# Reshaping an antibody against an HTH cro/C1-type domain-containing protein

Target sequence: MVLLRQLLGDVLRQLRLRQGRTLREVSAAARVSLGYLSEVERGQKEASSELLASICKALGVPLSHVLREVSDALALAELQHEPVMAGAPPEHERITSESIPATPEEITGEFRADMVAA

Starting antibody Fv: VH: EVQLVQSGAEVKKPGESLKISCKGSGYNFTSYLVGWVRQMPGKGLEWMGIIDPSDSKTRYSPSFQGQVTISADKSISTAYLQWSSLKASDTAMYYCARLWSILIRLLGFGYWGQGTLVTVSS VL: QSVLTQPPSVSGAPGQRVTISCTGSSSSSFRRAYVHWYQQLPGTAPKLLIYGNRLRPSGVPDRFSGSKSGTSASLAITGLQSEDEADYYCQSYDSSLKRLVFGGGTKLTVL

Predicted starting complex, target first:
Amino acid sequence: MVLLRQLLGDVLRQLRLRQGRTLREVSAAARVSLGYLSEVERGQKEASSELLASICKALGVPLSHVLREVSDALALAELQHEPVMAGAPPEHERITSESIPATPEEITGEFRADMVAA
Amino acid sequence: EVQLVQSGAEVKKPGESLKISCKGSGYNFTSYLVGWVRQMPGKGLEWMGIIDPSDSKTRYSPSFQGQVTISADKSISTAYLQWSSLKASDTAMYYCARLWSILIRLLGFGYWGQGTLVTVSS
Amino acid sequence: QSVLTQPPSVSGAPGQRVTISCTGSSSSSFRRAYVHWYQQLPGTAPKLLIYGNRLRPSGVPDRFSGSKSGTSASLAITGLQSEDEADYYCQSYDSSLKRLVFGGGTKLTVL
């Protein structure tokens, strides 16, 4: 499974990208180096509580909303654990009897790609 | 707290134009997509379309493509639904709704406006 | 024609359990989808009740639960109360039709 820091980094990166802002703009506003913000977004560093608060302030979103996004992503990953059919199927049939649900990223990418300028 | 406040009820005649509004508060307006949903009298919910307020990109249900215009003014945290020429069949309750998730991961509507009743009669 | 099929009505006595089904017309598209549920009390706007198949927003009682198998989703309401009398809608993204879709709705009557 994806590490927590990777989920958090992805949420921060997606928020920045949706605002149309560069690493340079957000890192300057958060008072962190561009390289540090890049590593946090890619899940290669864990941001301290203070630094995360600064980044969220720079992005204009409450930290609580960012953490809810991470919590939902984690909970959805946990849901893919065992899709269950009624009754106890033989163990050798479980893998082949059900489709794996689409991930949130797959659904988001497909939907977003079809949006056009109004 | 998150709120979506819609403009008041409208009584119109066929052929007239109309623009109704949905003002978001208590959150960063450009961080969440806003959708529009129609409910005809005594009927269920129908998705009309959705807008990303950060760049004004839209996506329409095929049933509503070319029938309405969805827009947003992010400077006043407001989304709009607009008809250039109303029909009697446009009589319905119209809801705006904001996605639950910042990143559109789940495509579910977490917060709803109170609705705007549009009545179109000759 | 609704892409998501719900029974038009269900009923139950106070304190009992009811379930509301939601079945997609395309099993492959539905298996990939996350299903959300809304409650619409008479004369009010819809309210998010369940998201991501089974997650509850803060403030929704745990007697509301959601589940999904590969072919259908279900909303269960236990300890049925008179204030549960409402219309209930499922909703998902249909990737084959490339649109958001609502079920036709289910009227719950508390006897």

The site on this HTH cro/C1-type domain-containing protein includes helical stretches around Leu15 and Arg18 and from His65 to Leu79, plus a C-terminal region holding Thr108, Phe111 and Met115. The antibody's CDR-H3 loop touches all three.

Antibody residues are marked heavy or light, and numbering runs sequentially along each chain. Every structure and outcome here is computed, not measured. Each step makes replacements in the baseline, the best design so far.

## The loops around CDR-H3

Step 1. Heavy T30L/S31L: keep or toss, going by predicted binding?

Result: Keep; predicted binding improves, and this becomes the baseline. Heavy position 30 only grazes target Arg18 either way. Heavy Ser31 brushes target Arg18 and Val61, whereas Leu31 hydrogen-bonds to that arginine through its backbone. The bond may help, but neither replacement can take sole credit.

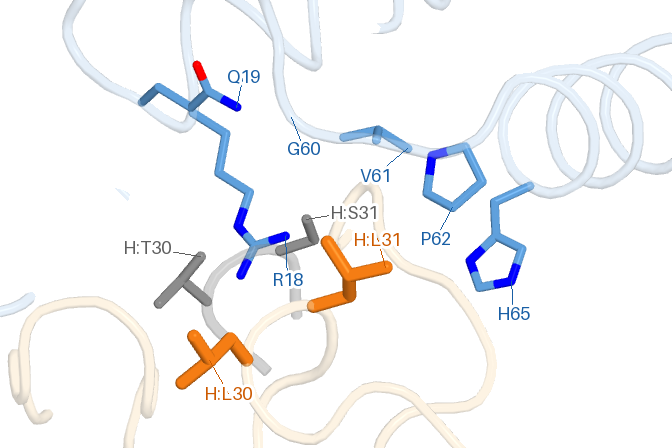
Heavy T30L/S31L near target Arg18, Gln19 and Val61, with old side chains gray, new ones orange and target residues blue. Each close-up shows one of several predicted models, with close polar atoms joined by dashes; a bond that most other predictions lack is treated as absent in the text.

Step 2. Could you tell me whether heavy K57Q improves predicted affinity?

Result: No, predicted affinity is steady, and the baseline stays. Heavy Lys57 rests against target Met115, Val116 and Ala117, close to the similarly charged Arg112. Glutamine removes that charge but loses most of the packing, and neighboring hydrogen bonds go too. The effects may cancel.

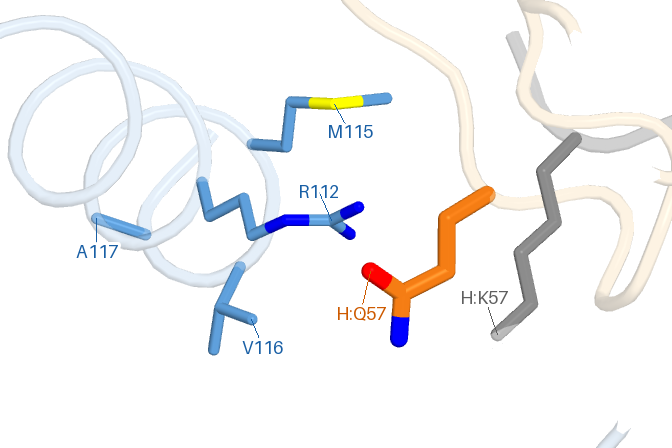
Heavy K57Q beside target Arg112, Met115 and Val116.

Step 3. Is light R54M expected to bind less well than the baseline?

Result: No, comparable binding is expected, so arginine remains. Both side chains lie against target Leu79, suggesting that this contact needs a hydrocarbon stretch more than a charge.

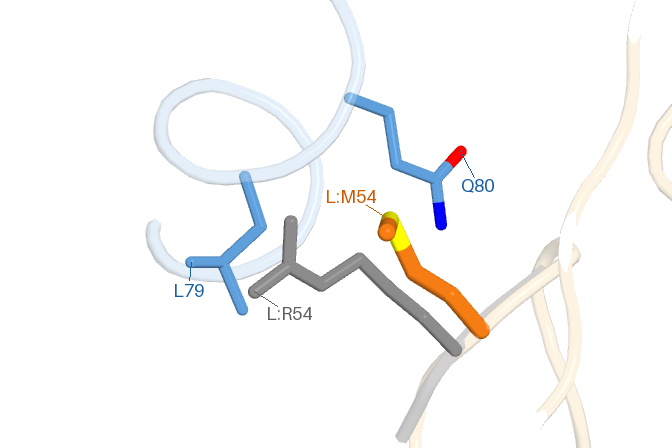
Light R54M beside target Leu79 and Gln80.

## CDR-H3 and the target's C-terminal region

Step 4. What does heavy R105G do to computed affinity?

Result: It raises predicted affinity and joins the baseline. Heavy Arg105 forms a salt bridge with target Glu105, while glycine instead makes a backbone hydrogen bond to target Thr108. Light Arg32 also gains a backbone bond with target Ala102 and a salt bridge with Glu110. Glycine's flexibility may let the loops settle more comfortably.

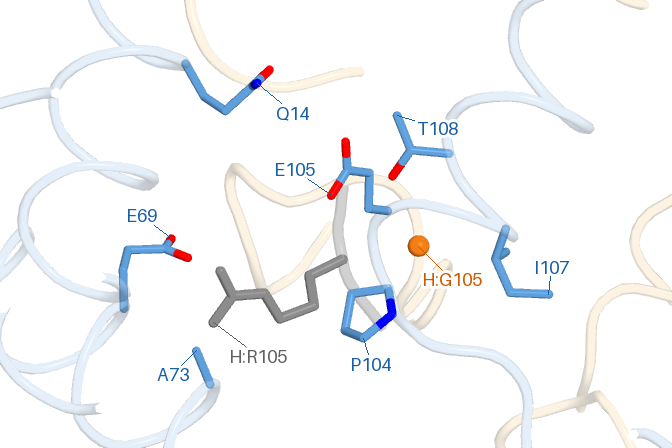
Heavy R105G near target Pro104, Glu105 and Thr108.

Step 5. Heavy L107W: keep or toss?

Result: Toss; modelled binding worsens. Heavy Leu107 nestles against target Ile107 and Phe111, but tryptophan keeps only Phe111. Heavy Lys57 and Thr58 also lose their hold on target Val116, so the bulky ring may shift the target's tail.

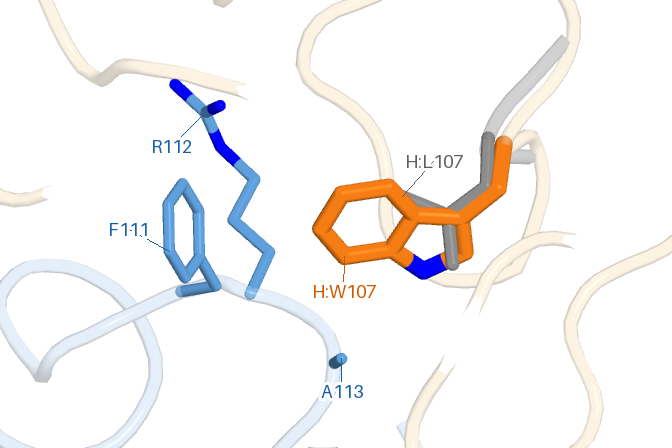
Heavy L107W near target Phe111 and Arg112, with the old binder laid onto the new pose.

## CDR-H1, H2 and L2 along the helices

Step 6. Does heavy Y32K improve modelled affinity for the target?

Result: No, predicted affinity drops sharply, and the baseline stands. Heavy Tyr32 lightly touches target Arg18, His65 and Glu69. The lysine variant cannot be placed reliably, so its contacts offer no explanation. An unwelcome positive charge near target Arg18 is one possibility.

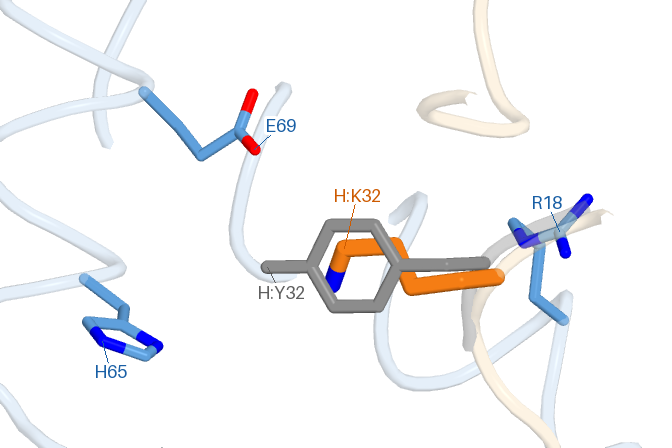
Heavy Y32K laid onto the earlier design's pose, near target Arg18, His65 and Glu69.

Step 7. Is heavy L31A/light L55F expected to bind less well than the baseline?

Result: Yes, the predicted binding is weaker, and neither replacement is kept. In the baseline, heavy Leu31 leans on target Leu15 and Gln19. Alanine loses that packing, though it retains the backbone bond to target Arg18. Light Phe55 keeps leucine's contact with target Ala75 and adds Leu76. The lost packing is a plausible cause, but the pair does not isolate it.

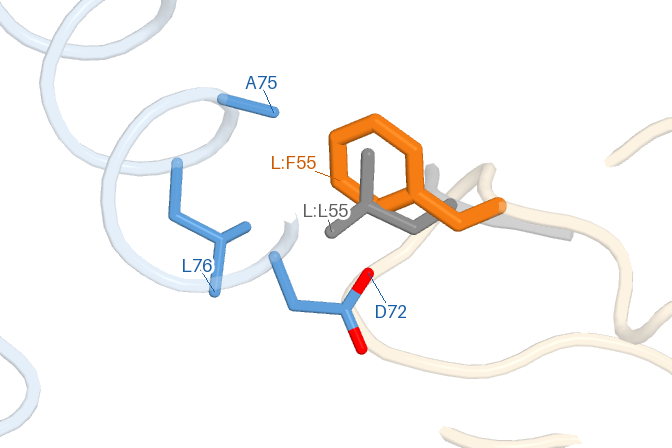
Light L55F beside target Asp72, Ala75 and Leu76.

Step 8. How does heavy S54E affect computed affinity?

Result: It leaves predicted affinity about the same and is not adopted. Serine and glutamate both merely skim target Arg18, and no salt bridge forms despite the opposite charges.

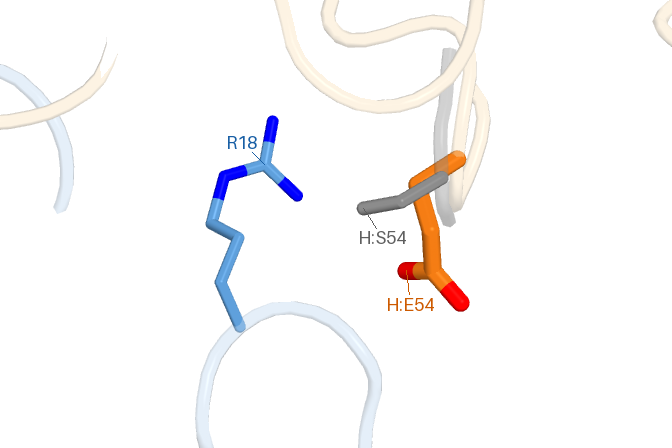
Heavy S54E beside target Arg18.

Step 9. Light N53K: keep or toss?

Result: Toss; computed binding worsens. Light Asn53 has no consistent contact with the target, and lysine only just reaches target Leu79. The contacts do not explain the decline.

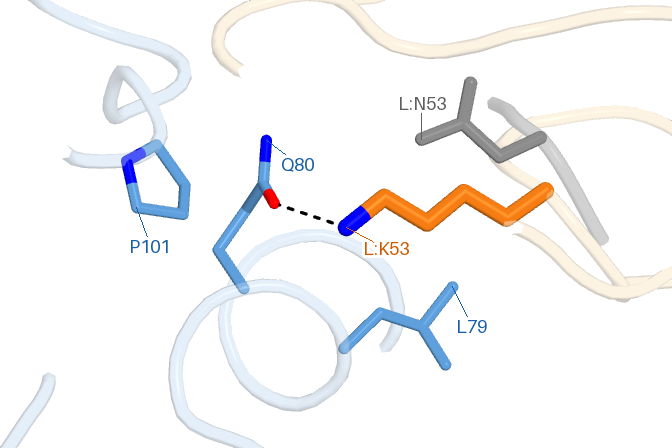
Light N53K near target Leu79, Gln80 and Pro101.

Step 10. Could you tell me whether heavy Y32G improves modelled affinity?

Result: Yes, predicted affinity improves, and glycine enters the baseline. The tyrosine's glancing contacts disappear, and glycine makes no lasting ones. However, heavy Trp100 gains a backbone hydrogen bond to target Arg68, and heavy Leu103 gains one to target Glu69 along with packing against Leu15. Removing the ring may give CDR-H3 room to settle, which a long lysine would not.

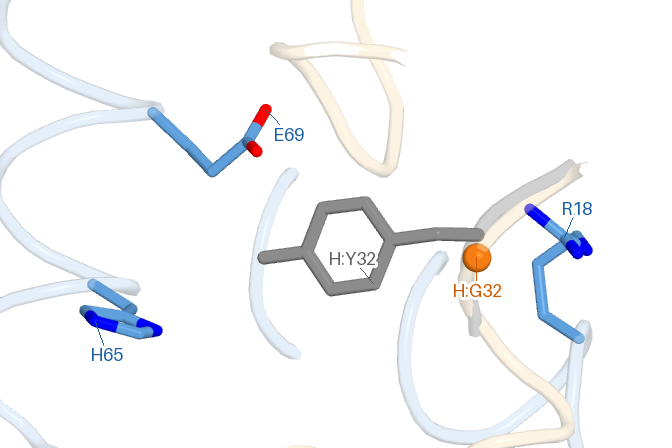
Heavy Y32G near target Arg18, His65 and Glu69.

## Heavy-chain contacts from target Arg18 to Leu76

Step 11. Is heavy S54Y/W100G predicted to bind less well than the baseline?

Result: Yes, it is expected to bind far more weakly, and the pair is dropped. Heavy Tyr54 packs against target Arg18 and Gln19, where serine hardly reaches. Meanwhile, glycine gives up heavy Trp100's packing and backbone bond with target Arg68 and its hydrogen bond to Asp72. Losing tryptophan seems the likelier cause, although neither replacement is tested alone.

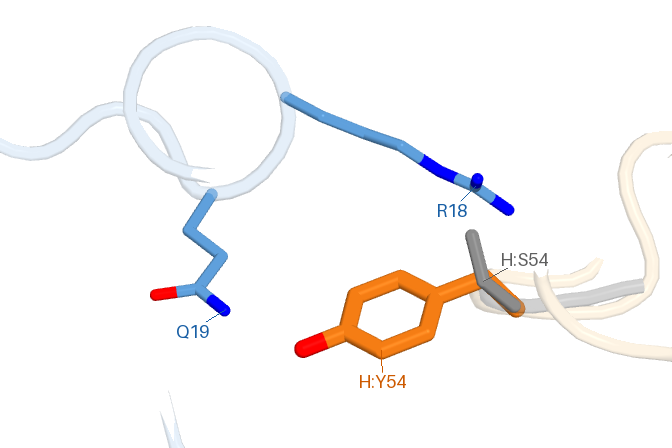
Heavy S54Y near target Arg18 and Gln19, with the old binder laid onto the new pose.

Step 12. What does heavy L106D do to computed affinity?

Result: It greatly reduces predicted affinity, so leucine stays. Both residues sit against target Leu76. Leucine matches that nonpolar surface, whereas aspartate probably pays to shed water from its charge with no partner to compensate.

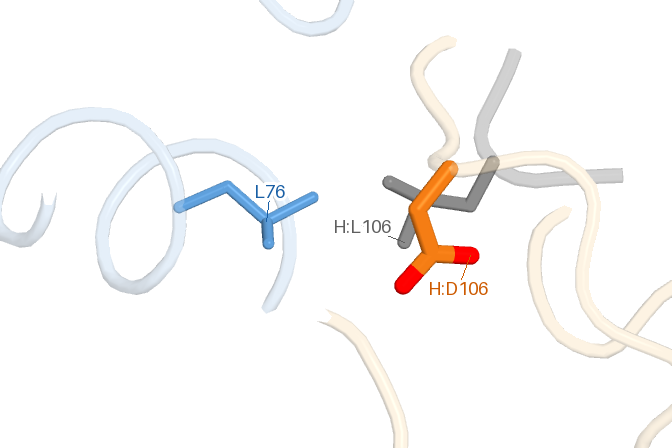
Heavy L106D beside target Leu76.

Step 13. Heavy L30T/W100E: keep or toss?

Result: Toss; predicted binding is far worse. In the baseline, the backbone of heavy Leu30 bonds to target Arg18, and heavy Trp100 engages target Arg68 and Asp72. The variant yields no trustworthy structure to compare. Trading a large ring for a negative charge near target Asp72 could be costly, but threonine's share is unknown.

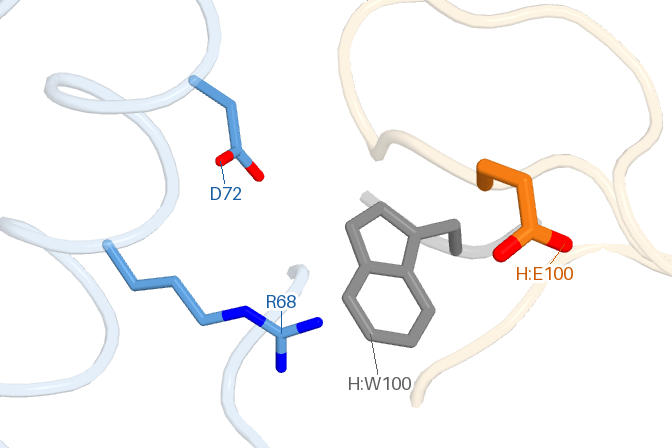
Heavy W100E near target Arg68 and Asp72.

Step 14. Does heavy I102M improve predicted affinity?

Result: Yes, modelled affinity improves, and methionine is carried forward. Heavy Ile102 makes backbone hydrogen bonds to target Arg18 and Glu69. Methionine keeps them and adds packing against target Leu15, Val61, His65 and Glu69. Its longer, unbranched side chain appears to reach a recess that isoleucine cannot.

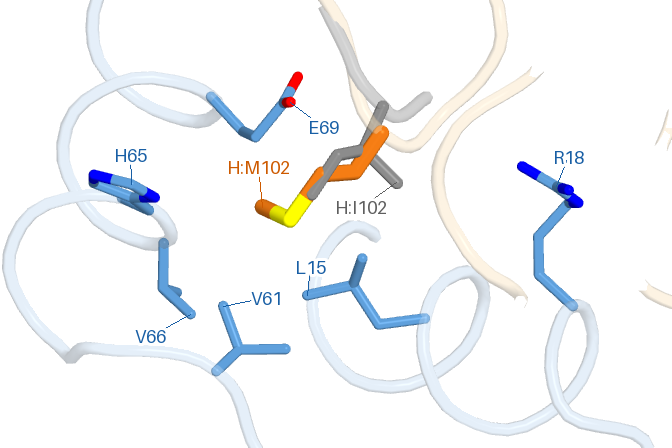
Heavy I102M among target Leu15, Val61, His65 and Glu69.

## CDR-H2 and L1 along the C-terminal region

Step 15. Is heavy S56I expected to bind less well than the baseline?

Result: No, the predicted binding is comparable, and the baseline is unchanged. Serine and isoleucine both only brush target Val116 and Ala118, so the extra nonpolar bulk seems to find little to grip.

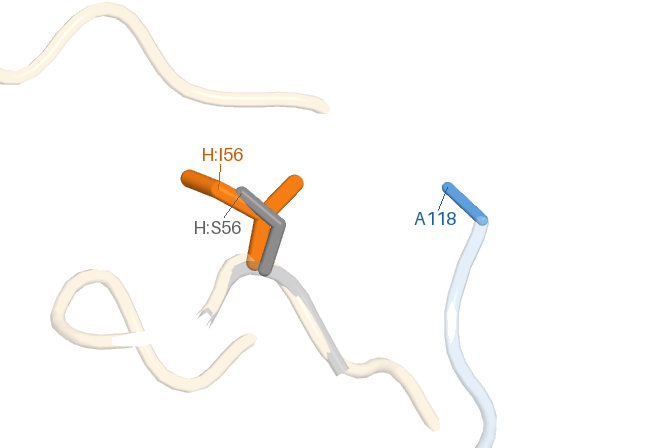
Heavy S56I beside target Ala118.

Step 16. What does light R32K do to predicted affinity?

Result: It leaves computed affinity much as it is, and arginine stays. Light Arg32 packs against target Ala102 and forms salt bridges with Glu106 and Glu110. Lysine loses these contacts, but keeps the backbone bond with target Ala102 and settles against Glu98, which may compensate.

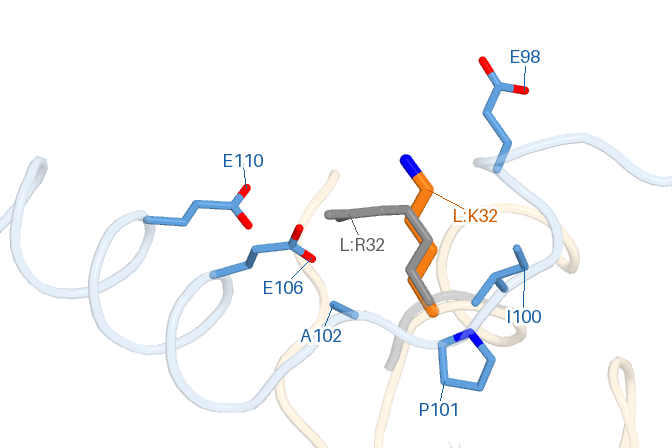
Light R32K near target Glu98, Ala102, Glu106 and Glu110.

## The whole interface

The best design comes from step 14. It carries heavy T30L/S31L/Y32G/I102M/R105G with the light chain unchanged. It is predicted to bind far better than the starting antibody, and its interface is modelled with confidence.

Final antibody Fv: VH: EVQLVQSGAEVKKPGESLKISCKGSGYNFLLGLVGWVRQMPGKGLEWMGIIDPSDSKTRYSPSFQGQVTISADKSISTAYLQWSSLKASDTAMYYCARLWSMLIGLLGFGYWGQGTLVTVSS VL: QSVLTQPPSVSGAPGQRVTISCTGSSSSSFRRAYVHWYQQLPGTAPKLLIYGNRLRPSGVPDRFSGSKSGTSASLAITGLQSEDEADYYCQSYDSSLKRLVFGGGTKLTVL

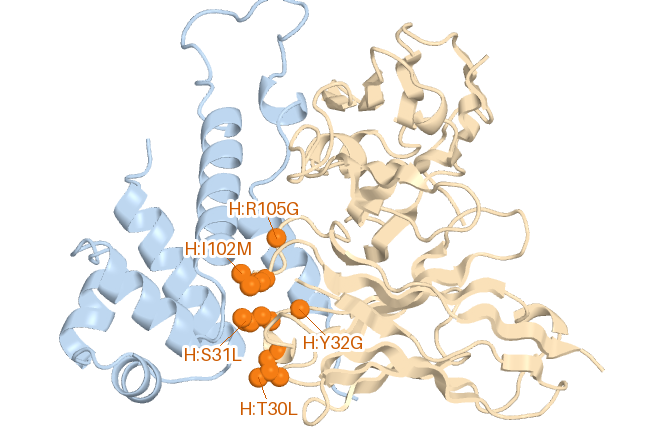
The final complex, with the target pale blue, the antibody pale orange and side chains that differ from the start as orange spheres.

The predictions favor a largely nonpolar CDR-H3 at the center of the interface. That means a long, flexible methionine at heavy 102 for the recess by target Leu15 and Val61, leucine at heavy 106 for target Leu76, and leucine at heavy 107 for target Ile107 and Phe111. They also favor heavy Trp100 against target Arg68 and Asp72, and leucines at heavy 30 and 31 near target Arg18, though that evidence comes from paired replacements.

At heavy 32 and 105 they favor glycine, probably because it lets neighboring residues fit better. Around this core, heavy Asp52 and Asp55 form salt bridges with target arginines, although no step tests them. Heavy 54, 56 and 57 and light 32 and 54 tolerate the single replacements tried, with no predicted gain.

The predictions argue against lysine at heavy 32 or light 53, aspartate at heavy 106, tryptophan at heavy 107, and combinations that remove heavy Trp100.